Mutating a minibinder against an integron-associated protein

The target was an integron-associated effector binding protein domain-containing protein from Bacillota.

Target sequence: MQTIIIVLDPGELVNPDLDLRYCVPDRIAELTNDSIRDNGYDYIDTEEHKPGPLMGIWLETEDAGENWPAVLNILQMEKFRGNDLSKSAKIYISDHEADDIENCVLVYPQ

Starting binder sequence: RRIRMPRFRPRMRLPVPVLRNGKEVEEEFEAARILQRDGEVLYELHSVDSGDTIYVPYEELRKAEEEFAKKQ

The two are predicted to dock like this:
Amino acid sequence: MQTIIIVLDPGELVNPDLDLRYCVPDRIAELTNDSIRDNGYDYIDTEEHKPGPLMGIWLETEDAGENWPAVLNILQMEKFRGNDLSKSAKIYISDHEADDIENCVLVYPQ
Amino acid sequence: RRIRMPRFRPRMRLPVPVLRNGKEVEEEFEAARILQRDGEVLYELHSVDSGDTIYVPYEELRKAEEEFAKKQ
Repeated sequence: MQTIIIVLDPGELVNPDLDLRYCVPDRIAELTNDSIRDNGYDYIDTEEHKPGPLMGIWLETEDAGENWPAVLNILQMEKFRGNDLSKSAKIYISDHEADDIENCVLVYPQ
Repeated sequence: RRIRMPRFRPRMRLPVPVLRNGKEVEEEFEAARILQRDGEVLYELHSVDSGDTIYVPYEELRKAEEEFAKKQ
């Protein structure tokens, strides 16, 4: 399985709702017929990300390089909890199961 | 080492001791929202038992979520 991670900065959201950890991966799985699936969430807490941690949404898929544009398109087409996530989200991918962004490639924004 | 949190349905129920009628009792809370201010981030939790709202720092939220995940 390969990895797609959506990274959200709560400070850039009009509504920093923790339900995003659930509703975003649920909608992506629905629209992609489970070809891009929920693989959990975590906080990304580094000294560089102040005043607090970022929120990471992990997704799994067979081909992250092929499938990540569909993730971006979904974030562009829909609001989640009133947020336009495409305005501030970052998307990272890896060709393997990756637990952190340091082992991934930033693909959005380019 | 970070531990990714699996999604739970229903959401995590985080036990927090609160005072009720002068006694410490345990109520279950769900994390709802992030509140950011200059140099401070708090997490808004809502009691499923009472509807009360509390605010906790990241380290308390993360610890409570990790403990919940271990029990599953």

All structures were computed, and every outcome came from comparing predicted interfaces rather than from measurement.

Variant 1. The binder mutations Tyr43 to Phe, in strand 3, and Leu61 to Phe, in the helix, came out ahead of the starting design in the prediction. Binder Tyr43 had only grazed target Leu18, Tyr43 and Pro53, whereas Phe43 packed against the first two. Position 61 went the other way, with Phe making less contact with target Tyr43 than Leu had. Removing the hydroxyl plausibly let ring 43 settle into a nonpolar patch, although the two mutations were not tested separately. Both were carried forward as the baseline.

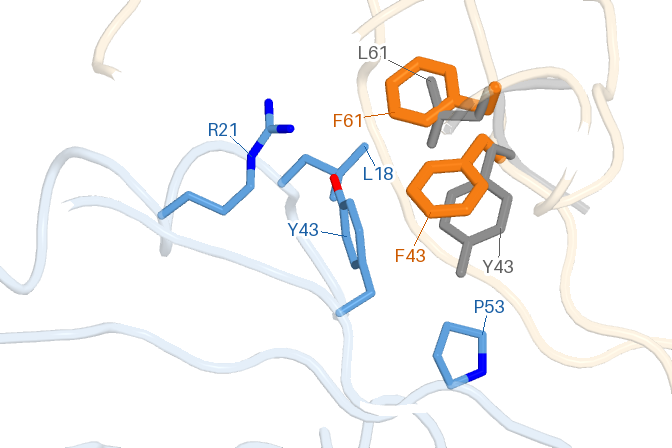
Binder Tyr43 to Phe and Leu61 to Phe, with old side chains in gray, new ones in orange, and target Leu18, Arg21, Tyr43 and Pro53 in blue. Each close-up shows one of several predicted models, with close polar atoms joined by dashes; the description keeps to bonds found in a majority of the models.

Variant 2. Changing binder Phe8 to His, in a loop, and Tyr58 to Asp, in the helix, left the prediction about level with the baseline. His8 lost the backbone hydrogen bond to target Tyr22. Tyr58 had rested against target Tyr43, Asp45 and Pro53, but the short Asp only brushed Pro53. Binder Arg62 gained a salt bridge to target Asp45 and contact with Pro53, which may have compensated. Neither mutation was kept.

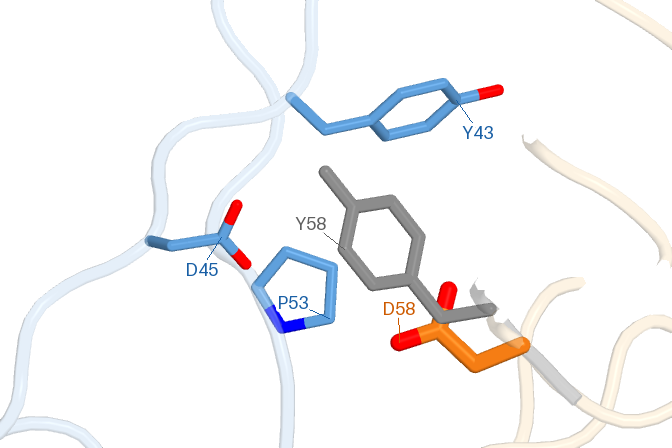
Binder Tyr58 to Asp beside target Tyr43, Asp45 and Pro53.

Variant 3. With Ala32 to Val and Arg33 to Asn, both in binder strand 2, the design came out behind and was set aside. Val32 preserved the main-chain hydrogen bond to target Leu18. Arg33 had lain against target Pro16, while Asn33 only skimmed the stretch from Asn15 to Leu18, and binder Arg2 and Phe8 also lost hydrogen bonds. The long aliphatic stem of Arg may cover a proline ring better than Asn can, though Val32 could have contributed to the decline.

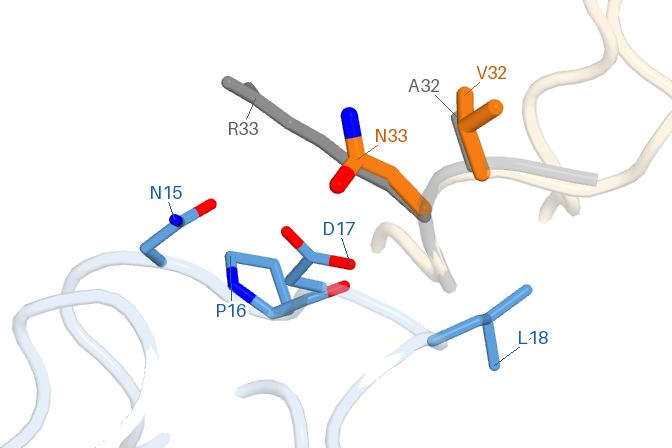
Binder Ala32 to Val and Arg33 to Asn near target Asn15, Pro16, Asp17 and Leu18.

Variant 4. Phe43 to Trp in strand 3 and Arg62 to Leu in the helix put the binder far behind the baseline. Trp43 still packed against target Leu18 and Tyr43. Leu62 also stayed against target Tyr43, but could not replace the salt bridge from Arg62 to target Asp42. Binder Arg2 lost its bridge to the same aspartate, while binder Arg7 found new contacts with target Gly40 and Tyr41. Leaving that carboxylate without these partners was one likely cost, and fitting the larger indole may have been another. The baseline stood.

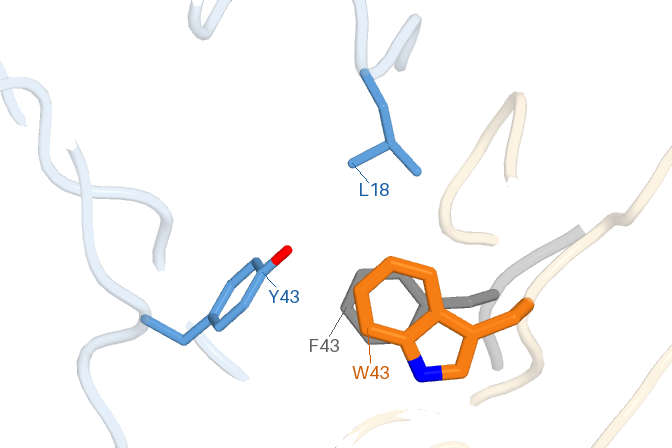
Binder Phe43 to Trp with target Leu18 and Tyr43.

Variant 5. The prediction was essentially unchanged by binder Arg11 to Val, in a loop, and Ala32 to Asn, in strand 2. Val11 gave up the salt bridge to target Asp19, suggesting that this charge pair was dispensable. Asn32 held the same hydrogen bond to target Leu18 as Ala and Val had, as expected for a bond between backbones. The mutations were not retained.

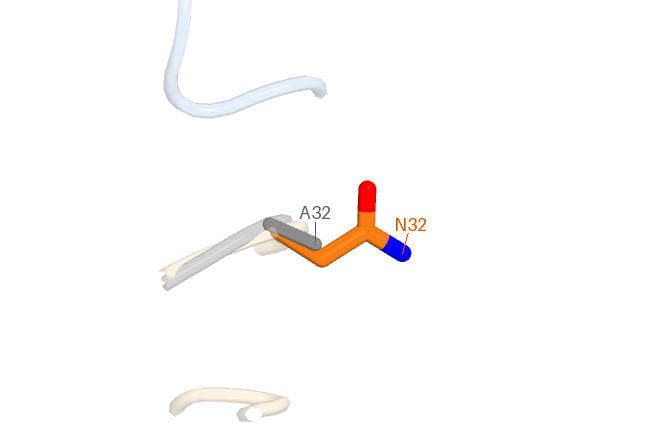
Binder Ala32 to Asn, with no target residue near enough to be drawn.

Variant 6. Binder Arg33 to Leu, in strand 2, together with Glu40 to Gly, in strand 3, came out far behind. In the baseline, Arg33 covered target Pro16 and Glu40 lightly touched target Pro51. The variant could not be placed reliably on the target, so no new contacts could explain the result. Glycine often destabilizes strands, and the loss of Arg may also have mattered, but both explanations remained conjecture. The pair was dropped.

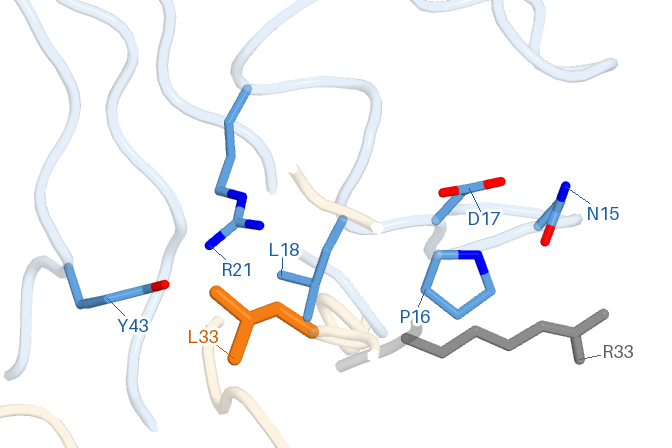
Binder Arg33 to Leu, laid onto the baseline pose, near target Asn15, Pro16, Asp17 and Leu18.

Variant 7. Two mutations in the binder helix, Tyr58 to Phe and Glu65 to Trp, left the design far behind in the prediction. Phe58 kept the packing against target Tyr43, Asp45 and Pro53. Trp65 still lay against target Tyr41 and Tyr43, but lacked the hydrogen bonds that Glu65 had made to both, as well as its salt bridge to target Arg21. Binder Arg11 now sat near that like-charged arginine, and binder Arg2 lost its polar contacts. Removal of the carboxylate seemed the likelier cause, since position 58 had already tolerated Asp. Neither change was kept.

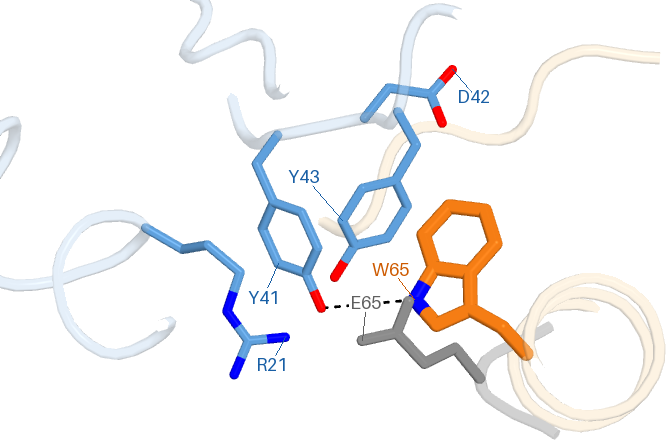
Binder Glu65 to Trp beside target Arg21, Tyr41, Asp42 and Tyr43.

Variant 8. A binder carrying Arg33 to Lys in strand 2 and Phe43 to Ala in strand 3 fell far behind the baseline. Lys33 maintained contact with target Pro16 and added a hydrogen bond to target Asn15. Ala43, however, no longer reached target Leu18 and Tyr43, and binder Arg7 lost its salt bridges to target Asp26 and Asp38. The pattern suggested that removing the ring left a costly gap over the nonpolar patch. The variant was discarded.

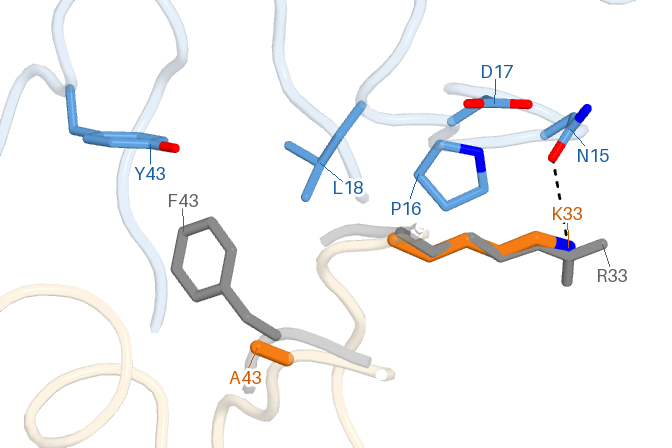
Binder Arg33 to Lys and Phe43 to Ala with target Asn15, Pro16, Asp17, Leu18 and Tyr43.

Variant 9. Mutating binder Val41 to Gln, in strand 3, and Phe61 to Ile, in the helix, gave a design that came out far behind. Gln41 retained the packing against target Pro51, Gly52 and Pro53 and even added a hydrogen bond to the Gly52 backbone. Ile61 lost only a glancing contact with target Tyr43. These local changes did not readily explain so large a decline, which may instead have reflected contacts lost by binder Arg2, Arg7 and Phe8. The baseline was retained.

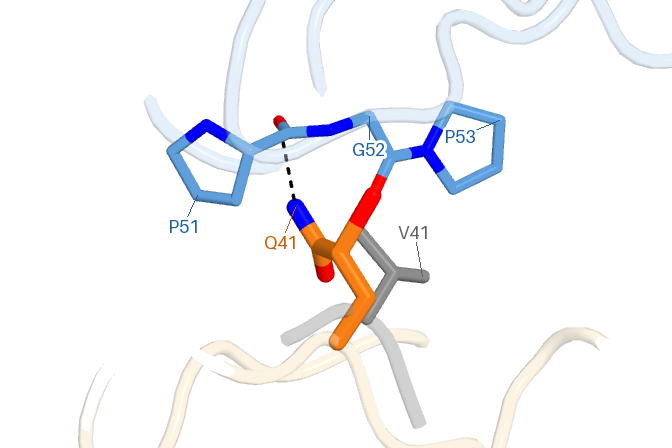
Binder Val41 to Gln next to target Pro51, Gly52 and Pro53.

Variant 10. Glu40 to Asp in strand 3 and Glu65 to Lys in the helix placed the binder far behind in the prediction. Asp40 lost a marginal contact with target Pro51. Lys65 abandoned the bonds to target Arg21, Tyr41 and Tyr43 and paired with target Asp42 instead, while binder Arg2 lost its own bridge to that residue and the pose shifted. Reversing the charge beside a target arginine probably favored this rearrangement. Neither mutation went forward.

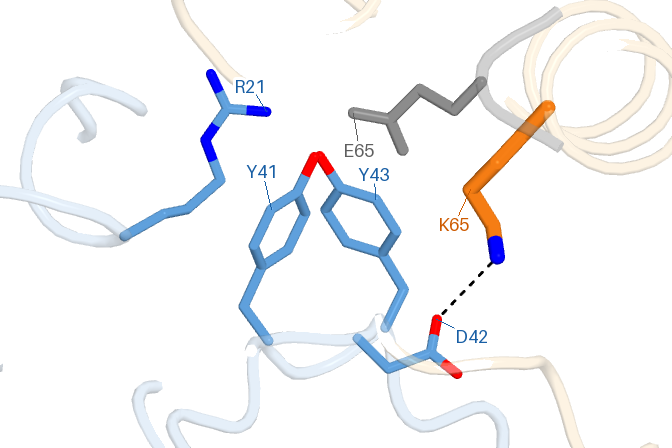
Binder Glu65 to Lys among target Arg21, Tyr41, Asp42 and Tyr43.

Variant 11. The neighboring mutations Ile34 to Leu and Leu35 to Pro, in binder strand 2, came out far behind and were not kept. Leu34 preserved the packing against target Pro10 and Leu18 and the main-chain bond to target Pro16, but no longer packed against Pro16 as Ile had. Pro35 lost a faint contact with the same residue. Proline lacks an amide hydrogen and fits poorly in strands, and Leu favors strands less than Ile does, so either could have unsettled this segment.

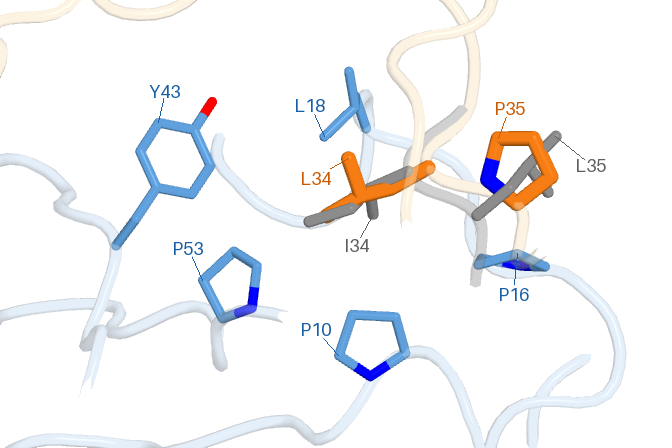
Binder Ile34 to Leu and Leu35 to Pro with target Pro10, Pro16, Leu18, Tyr43 and Pro53.

Variant 12. With Arg2 to His in the N-terminal loop and Glu59 to Arg in the helix, the binder ran about even with the baseline. Arg2 had formed a salt bridge to target Asp42 and a hydrogen bond to the backbone of target Tyr43; His2 instead packed against Asp42 and hydrogen-bonded to it. Arg59 turned a like-charge approach to target Asp45 into a salt bridge. A loss and a gain may have cancelled, or both may have been small. The baseline stayed as it was.

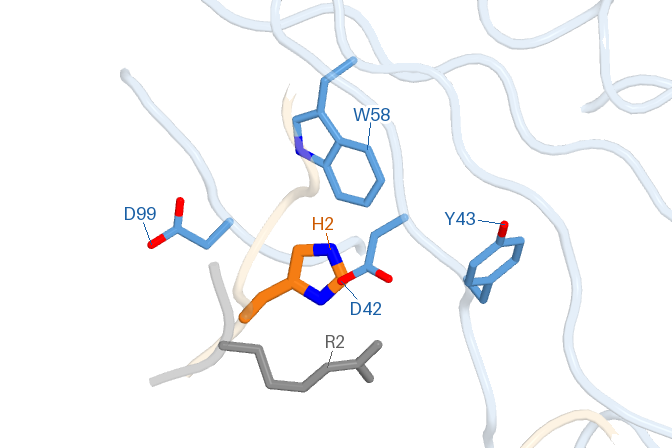
Binder Arg2 to His near target Asp42, Tyr43, Trp58 and Asp99.

Variant 13. Binder Phe43 to Arg, in strand 3, combined with Glu65 to Met, in the helix, finished far behind. No dependable binding arrangement emerged, so only the old contacts could guide interpretation. One mutation put a charge where a ring had met target Leu18 and Tyr43, and the other removed the carboxylate that engaged target Arg21, Tyr41 and Tyr43. Either might have been damaging alone, and both were dropped.

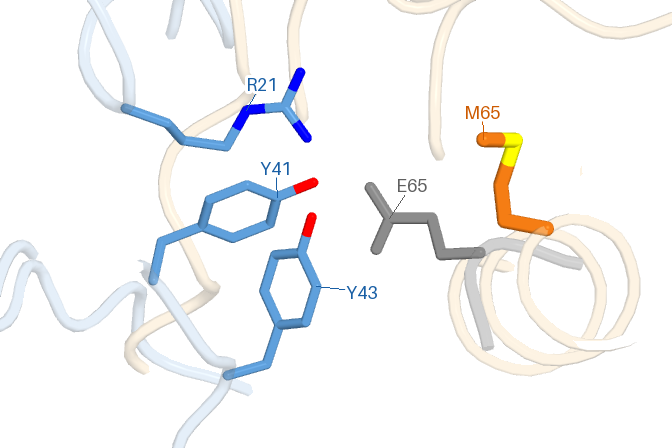
Binder Glu65 to Met, laid onto the baseline pose, with target Arg21, Tyr41 and Tyr43.

Variant 14. After Phe8 to Ser in a loop and Ala31 to Leu in strand 2, the binder came out far behind, and its position on the target was uncertain. Phe8 had made a backbone hydrogen bond to target Tyr22, but earlier variants had lost that bond without falling behind. Ala31 had just reached target Leu18, so a bulkier residue might have crowded it. Alternatively, the loop may have needed a ring at position 8, which Phe and His both supply. The baseline was unchanged.

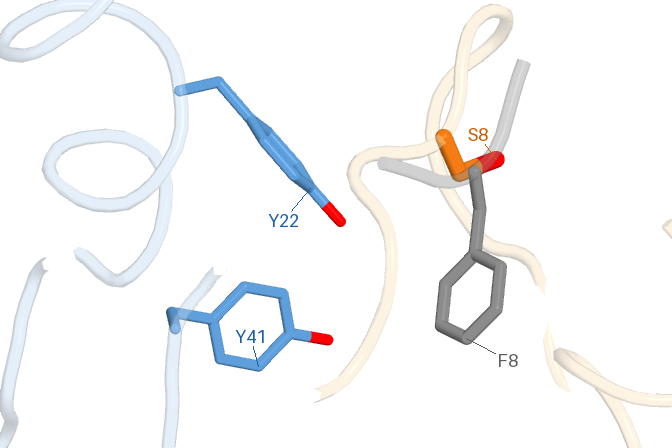
Binder Phe8 to Ser with target Tyr22 and Tyr41.

Variant 15. Two binder loop mutations, Arg7 to Lys and Gly39 to Trp, moved the design ahead in the prediction. Lys7 kept the contact with target Tyr22 and the salt bridges to target Asp26 and Asp38, and also packed against Asp38. Binder Arg9 gained a bridge to target Asp26, although binder Gln36 lost a hydrogen bond to target Asp9. Trp39, like Gly, scarcely touched target Pro51. A better fit of the basic loop to the acidic surface was a reasonable inference, but an indirect effect of Trp39 could not be excluded. Both mutations entered the baseline.

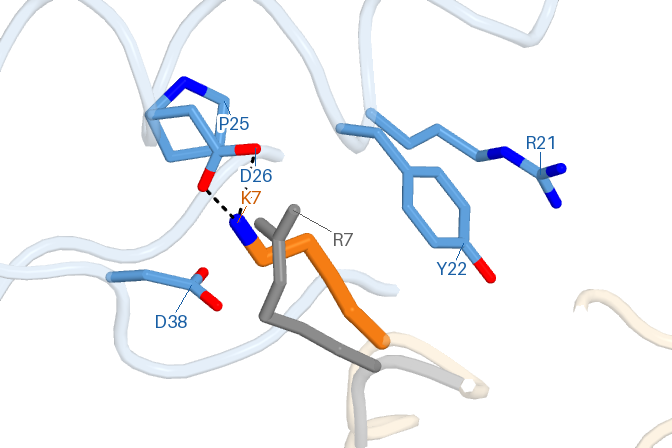
Binder Arg7 to Lys beside target Arg21, Tyr22, Pro25, Asp26 and Asp38.

Variant 16. Pro17 to Arg in binder strand 1 and Arg33 to Lys in strand 2 came out neither clearly ahead nor behind. Binder position 17 made no consistent contact with the target before or after. Lys33 lay against target Pro16, as Arg had, and added a hydrogen bond to target Asn15. Its apparent tolerance here supported the inference that Ala43 had been the main liability in variant 8. Neither mutation was adopted.

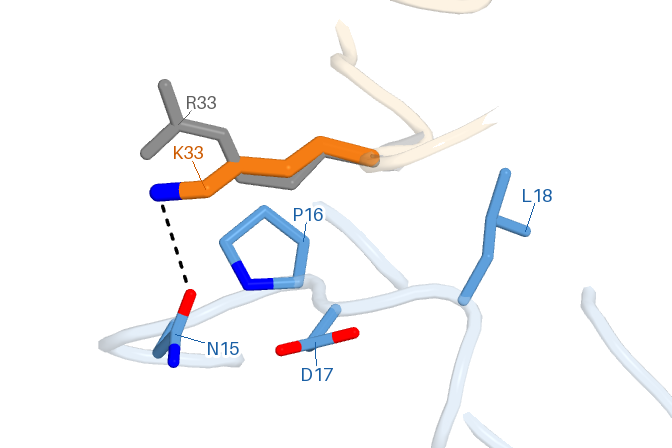
Binder Arg33 to Lys near target Asn15, Pro16, Asp17 and Leu18.

The best design overall was variant 15, which carried Arg7 to Lys, Gly39 to Trp, Tyr43 to Phe and Leu61 to Phe. It came out far ahead of the starting design, and its interface was predicted with confidence.

Final binder sequence: RRIRMPKFRPRMRLPVPVLRNGKEVEEEFEAARILQRDWEVLFELHSVDSGDTIYVPYEEFRKAEEEFAKKQ

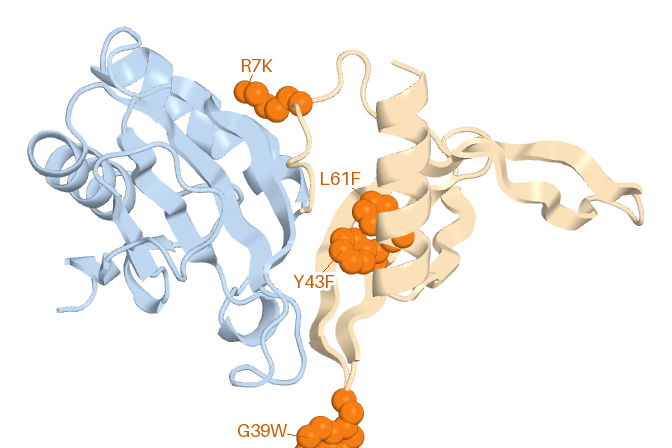
The whole final complex, with the target in pale blue, the binder in pale orange and the side chains that differ from the start as orange spheres.

The predictions favored a binder with a nonpolar center and complementary charges around it, although mutations always came in pairs and individual preferences were therefore inferred. At the center, binder Phe43 covered target Leu18 and Tyr43, Ile34 met target Pro10, Pro16 and Leu18, and Val41 rested on target Gly52 and Pro53. Binder positions 32 and 34 anchored strand 2 through backbone hydrogen bonds, and a long Arg or Lys between them suited target Pro16.

Around this center, the favored binder offered Glu65 to target Arg21, Tyr41 and Tyr43, and basic side chains to the target's aspartates: Arg2 and Arg62 to Asp42, Arg4 to Asp99, Lys7 to Asp26 and Asp38, and Arg9 to Asp26. Binder positions 2, 11, 17, 58 and 59 accepted changes in at least one pairing. The predictions argued most consistently against removing the carboxylate at binder position 65 or replacing Phe43 with a smaller, bulkier or charged residue. More tentatively, they disfavored losing the charge at position 62, shortening the side chain at 33, or putting Pro or Gly into the binder strands that met the target.